The target was WD repeat domain-containing protein 83 (wdr83) from Danio rerio.

Target sequence: MAFPQPRPQAPQLPQHLWRTVDCQQGAVRAVRFNADGNYLLTCGSDKSLKLWSVSRGTLLKTYSGHGYEVLDADGSYDNSQLCSCSSDKTVILWDVASGQVTRKLRGHAGKVNCVQFNEEATVMLSGSIDGTVRCWDTRSRRMEPIQILDESQDGISSLKVSEHELLTGSVDGRVRRYDLRMGQLQVDYIGSPITCVCFSRDGQCTLSSSLDSTVRLLDKSTGEMLGEYSGHVNKGYKLDCCLTDKDTHVLSCSEDGHVYYWDLVEGSLTLKLPVGKAVVQSLSFHPTEPRLLTSMEGRVQVWGAEPEDAAENES

Starting nanobody, numbered sequentially: QVQLVETGGGLVQPGGSLRLSCTASGFTFSTYWMNWVRQAPGKGLEWLSGISSSGGSTSYADSVKGRFTISRDNAKNTLYLQMNSLQPDDTAVYFCARTEWFGDSYEGYFDYWGQGTQVTVSS

Here is the predicted structure of the unmutated complex.
């Protein structure tokens, strides 16, 4: 009688709770993986930004310097820098190791909803309720933006950068895609205030969530709607959406305390993940593994595709 | 420091109209979203309408859609609610409120409120 060998399991959707972190930051407005997925950032209503180890769930550093709630953050590709944005109308560039503010950038006329480095971390991009996107040179000590994009007719809710492209979502119900190399702009009209935008992993599609409780997938080059995903609740919050690591499913936060998963191609609901009994405000999907971060009130949860008992090894 | 002051309430007959105003100070009004909320006697808070910072996007509760119109004048730091076809069920204290986004969901999410203005609809 041979002993059964464990069969390797194929990666699946993250639906198994691995870890709960009580961040002690008030409400966590945004949760973000860093570029390699080994660290996570938490943006607190208590004005703090915190960096954590994903595998250990342990606090590594607290970044204090914003005057009001931190609304979004991003880490540079080399883990040397962070950027963050806040209701205090500023963008801050941080040195990760020292925790020091490198730059505190003013100019936005209202709260700054979103911020991201470009891939090389030579530029930070920030989007504000004032309707502008501002581009800041990370290497210069100049305090003025190197470019201001003011096409939007209402606030900017979300932005994402991929290679030379910038994708923005606006309260004016439009998704805008800028070719920063060629200076070109493509506009896709959704018709309801946009809460989140992202690129598909293959770069061929854009995804948007809006306050009509609908997530939409569009062909990037033509603007044709390829998919429409609903059943969740998104009526009054800036909720996140994303695609899985392999572009197989669409995810959305929801005001009903769930994360919704839809099959990308079929559009059918695959999973309604119960996170809790309050608004699930933010999510972030691991860059290469089936792993999900969620935030709900002051807690962040880490979800994996398999029960964690095999993943409790030391780091 | 943040201050919201509602005016324009009063007694009106059924079918009548009123225009409420809310004057804001202590913050940059033009960069925040604003809402109208009411509380009828003995009832909880009811969200009525919200407007984006620029005024380009508006939302209404089903109970007032078509009868009420929200607007703002960012040069005057003032939020408005035009209320038409008023009925006795519209009797309430009306508040303007600041929120993180549209605020069309839940009363617990407004971060600053005015003191309210009474609207009474009776013959």

All structures and binding effects described here were computed, and none was measured.

## Mutant 1

The combination of W33K in CDR1, S52R and S53V in CDR2, and F102I and G103Y in CDR3 was predicted to be neutral for binding. Neither this mutant nor the starting nanobody could be placed reliably on the target, leaving no contacts to compare. The starting sequence remained the baseline.

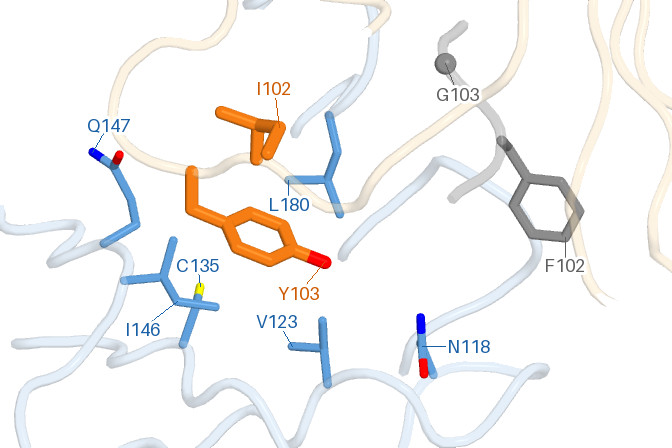
F102I and G103Y near target Val123, Ile146 and Leu180, with the old binder overlaid on the new pose, old side chains gray, new ones orange and target residues blue. Only one of the repeated predictions is pictured each time, with dashes for its possible hydrogen bonds; some don't hold up in repeat predictions, and the text doesn't count them.

## Mutant 2

Owing to S53Y in CDR2 and T99S, W101I, F102Y and E107L in CDR3, the modelled complex strengthened. A defined pose emerged, with binder Tyr53 against target Ile129, Asp154 and Val171. Binder Ile101 met target Leu211 and the Gly236–Lys238 loop segment, and binder Tyr102 also touched Leu211; positions 99 and 107 made no lasting contact. Covering nonpolar surface plausibly helped, although no mutation was isolated. All five entered the baseline.

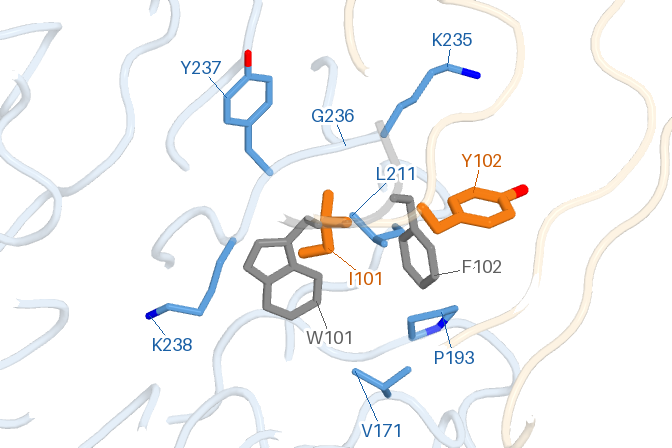
W101I and F102Y beside target Leu211, Gly236, Tyr237 and Lys238.

## Mutant 3

The CDR2 pair Y53R and S54E was an affinity-reducing change in the predictions. In the baseline, Tyr53 covered a partly hydrophobic patch and Ser54 hydrogen-bonded to target Gln153 and Asp154. A glutamate near that aspartate may have been repelled, but the discarded mutant gave no reliable pose to confirm this.

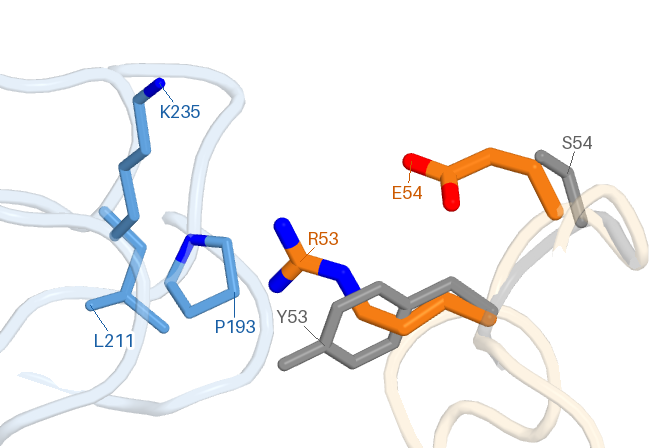
Y53R and S54E near target Pro193, Leu211 and Lys235, with the old binder overlaid on the new pose.

## Mutant 4

Y53T in CDR2, with Y106H in CDR3, impaired predicted binding and was dropped. The binder's placement again became uncertain. Since its Tyr106 had made no stable contact, the likelier cause was threonine being too small to replace the Tyr53 ring against target Ile129 and Val171.

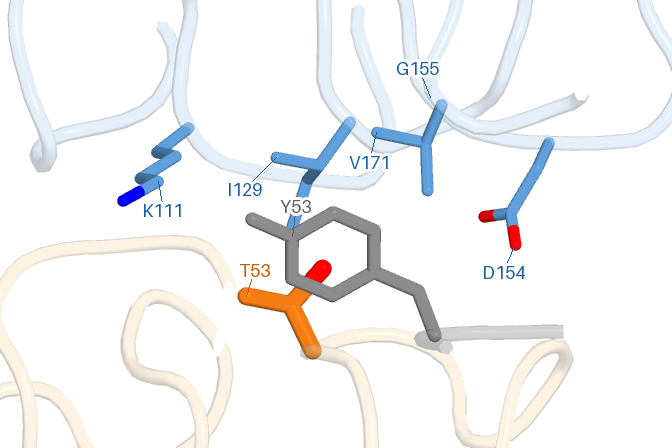
Y53T with target Ile129, Asp154 and Val171.

## Mutant 5

Relative to the baseline, I101L and Y106P in CDR3 were expected to be roughly neutral for binding. Binder Leu101 still touched target Gly236 and Tyr237, but exchanged packing against Leu211 and Lys238 for a backbone hydrogen bond with the latter. Binder Ser57 reached target Pro193, and position 106 stayed unengaged. The two aliphatic isomers appeared comparable, and the baseline was kept.

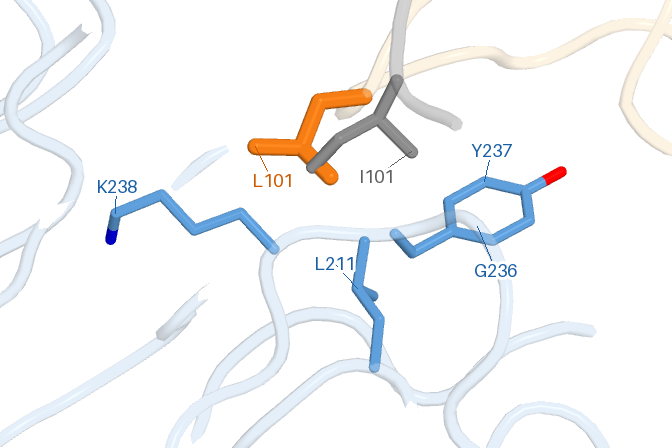
I101L beside target Leu211, Gly236, Tyr237 and Lys238.

## Mutant 6

With T31E in CDR1 and I101Y and Y106H in CDR3, the modelled complex strengthened greatly. Binder Glu31 kept threonine's contact with target Ile129 and added a salt bridge to Lys89. Binder Tyr101 retained only the Tyr237 part of isoleucine's packing but hydrogen-bonded to target Arg29, while binder His106 grazed target Lys235. A carboxylate and a hydroxyl both suit basic partners, which may explain the gain. All three mutations were carried forward.

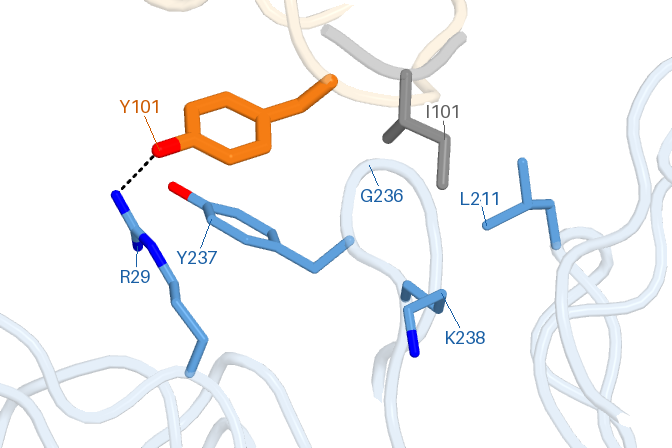
I101Y with target Arg29, Leu211 and Tyr237.

## Mutant 7

Y101F in CDR3 was computed to be an affinity-reducing change. Phenylalanine lay against target Tyr237 and Lys238 but could not hydrogen-bond to Arg29. Because only the hydroxyl had been removed, this comparison suggested that it contributed beyond the ring's packing. Tyrosine was retained.

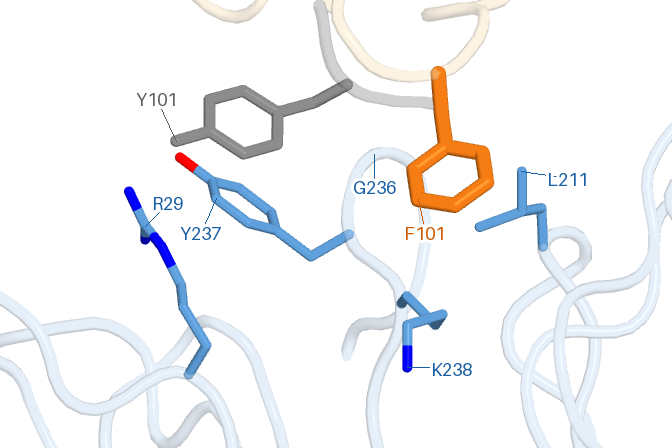
Y101F with target Arg29, Tyr237 and Lys238.

## Mutant 8

Y102E and S105M in CDR3 impaired modelled binding and were set aside. Binder Tyr102 had rested against target Val171, Thr195, Leu211, Gly236 and Lys238, whereas glutamate preserved only its backbone hydrogen bond with Gly236. Binder Ser54 also lost hydrogen bonds, and position 105 remained without lasting contact. A charged side chain was probably a poor substitute for a ring on this largely nonpolar surface.

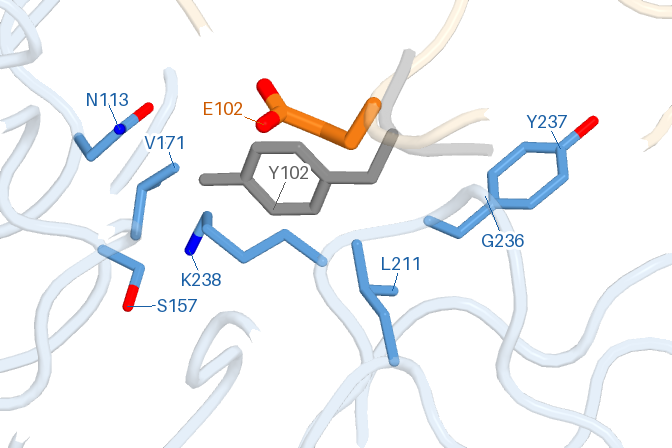
Y102E among target Val171, Leu211, Gly236 and Lys238.

## Mutant 9

S54G and S57Y in CDR2 were predicted to be about neutral for binding, and the baseline stood. Binder Gly54 kept only the backbone hydrogen bond to target Asp154, and binder Tyr57 touched target Pro193 but no longer Val171. The binder's Glu31 salt bridge disappeared, while its Tyr101 and Tyr102 gained hydrogen bonds to target Tyr237 and the Ile194 backbone, respectively. These changes may have offset one another.

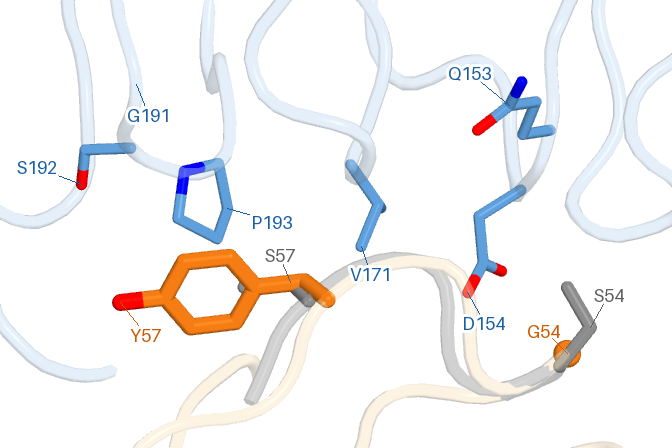
S54G and S57Y with target Gln153, Asp154, Val171 and Pro193.

## Mutant 10

Owing to G56T in CDR2 and D104E and S105M in CDR3, the predicted complex strengthened slightly. Binder Thr56 kept glycine's backbone hydrogen bond to target Asp154, added another through its hydroxyl, and nestled against Gln153, Asp154 and Asp172. Binder Glu104 formed a backbone hydrogen bond with target Lys235, which binder Met105 merely brushed. Binder Ser57 gained a hydrogen bond to the target Val171 backbone, but bonds lost at binder Ser54 and Gly55 perhaps limited the benefit. This mutant became the baseline.

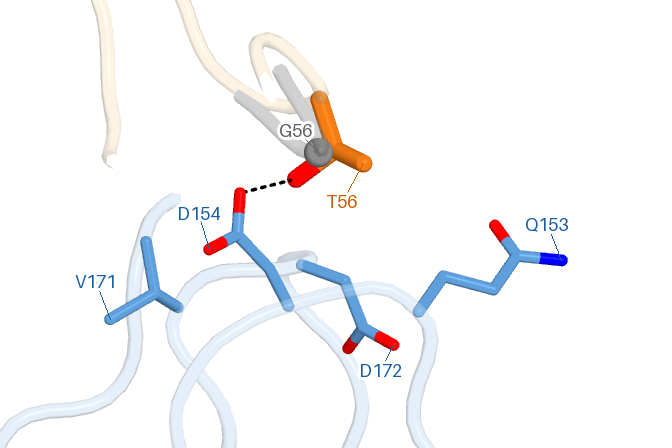
G56T beside target Gln153, Asp154 and Asp172.

## Mutant 11

The CDR2 pair Y53S and S54G was a strongly affinity-reducing change in the model and was not adopted. Binder Ser53 hydrogen-bonded to target Asp154 but left the ring's contacts with Ile129 and Val171 unreplaced. The pose shifted, and the salt bridge to target Lys89 broke. As S54G had been tolerated in mutant 9, albeit in another background, losing Tyr53 was the likelier cause.

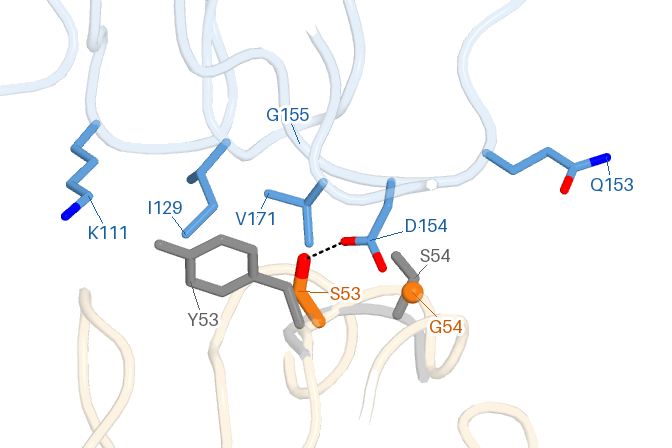
Y53S and S54G with target Ile129, Asp154 and Val171.

## Mutant 12

S54G in CDR2 and G103W in CDR3 impaired predicted binding, leaving the baseline unchanged. Binder Gly54 kept its backbone bond to target Asp154 but lost serine's packing. Despite its bulk, binder Trp103 only skimmed target Lys235 and Gly236, and binder Tyr101 came away from target Tyr237. Tryptophan may have disturbed the loop, outweighing contacts gained elsewhere.

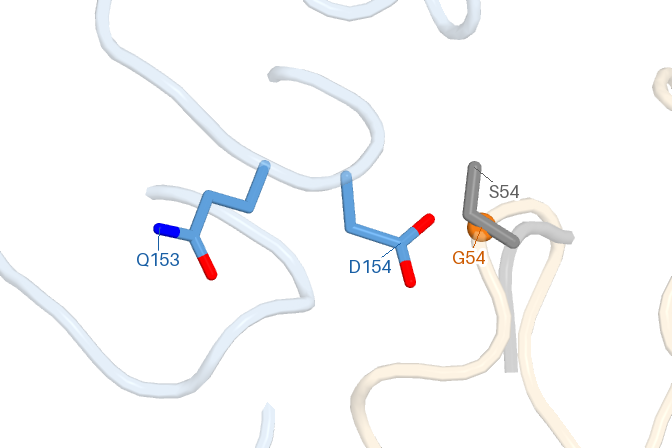
S54G beside target Gln153 and Asp154.

## Mutant 13

Relative to the baseline, G103T and M105E in CDR3 were expected to be detrimental to binding, and neither was kept. Glancing contacts gave way to a backbone hydrogen bond from binder Thr103 to target Gly236 and a salt bridge from binder Glu105 to target Lys235. These gains did not explain the outcome; packing lost at binder Trp33, Ser54 and Tyr101 may have mattered more.

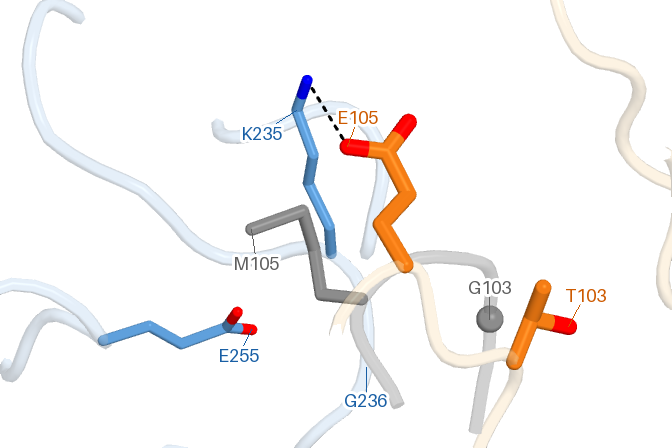
G103T and M105E with target Lys235, Gly236 and Glu255.

## Mutant 14

With E31T in CDR1, S57Y in CDR2 and G103W in CDR3, the modelled complex weakened. Binder Trp103 now packed widely, including against target Val171, Pro193 and Leu211, but the pose shifted, separating binder Trp33 from target Pro193 and binder Tyr101 from target Tyr237. The other mutations removed the salt bridge to target Lys89 and the hydrogen bond to the Val171 backbone. The new packing apparently could not compensate, and the mutant was discarded.

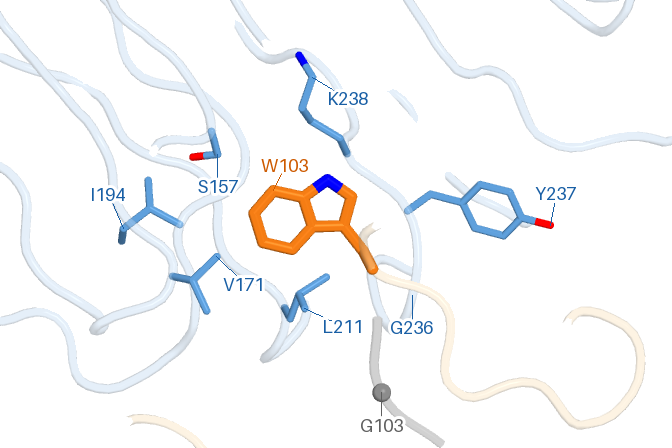
G103W near target Val171, Leu211 and Tyr237, with the old binder overlaid on the new pose.

## The resulting design

Mutant 10 was the best overall, carrying T31E, S53Y, G56T, T99S, W101Y, F102Y, D104E, S105M, Y106H and E107L. Its predicted binding far exceeded that of the starting nanobody, although its interface was modelled with only moderate confidence.

Final sequence: QVQLVETGGGLVQPGGSLRLSCTASGFTFSEYWMNWVRQAPGKGLEWLSGISYSGTSTSYADSVKGRFTISRDNAKNTLYLQMNSLQPDDTAVYFCARSEYYGEMHLGYFDYWGQGTQVTVSS

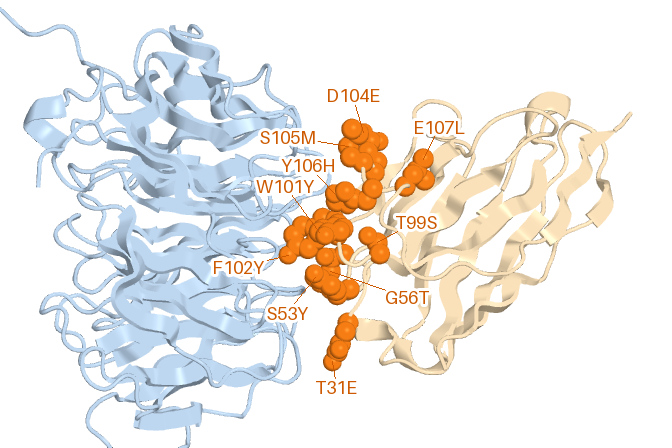
The final complex, with the target pale blue, the binder pale orange and side chains differing from the start as orange spheres.

The predictions favored an aromatic core on the binder: Tyr53 against target Ile129 and Val171, Trp33 and Tyr102 around target Leu211, and Tyr101 against target Tyr237. Tyrosine was preferred to phenylalanine at 101, although its bond to target Arg29 did not persist in the final model. Around this core, they favored small hydroxyl-bearing residues at binder positions 52, 54, 56 and 57, facing target Asp154 and Val171, and an acidic residue at 31, facing target Lys89. They disfavored mutants that removed the ring at 53 or 102 or enlarged binder Gly103, though each such change came with others. New contacts were generally not favored when they came at the cost of the existing aromatic packing.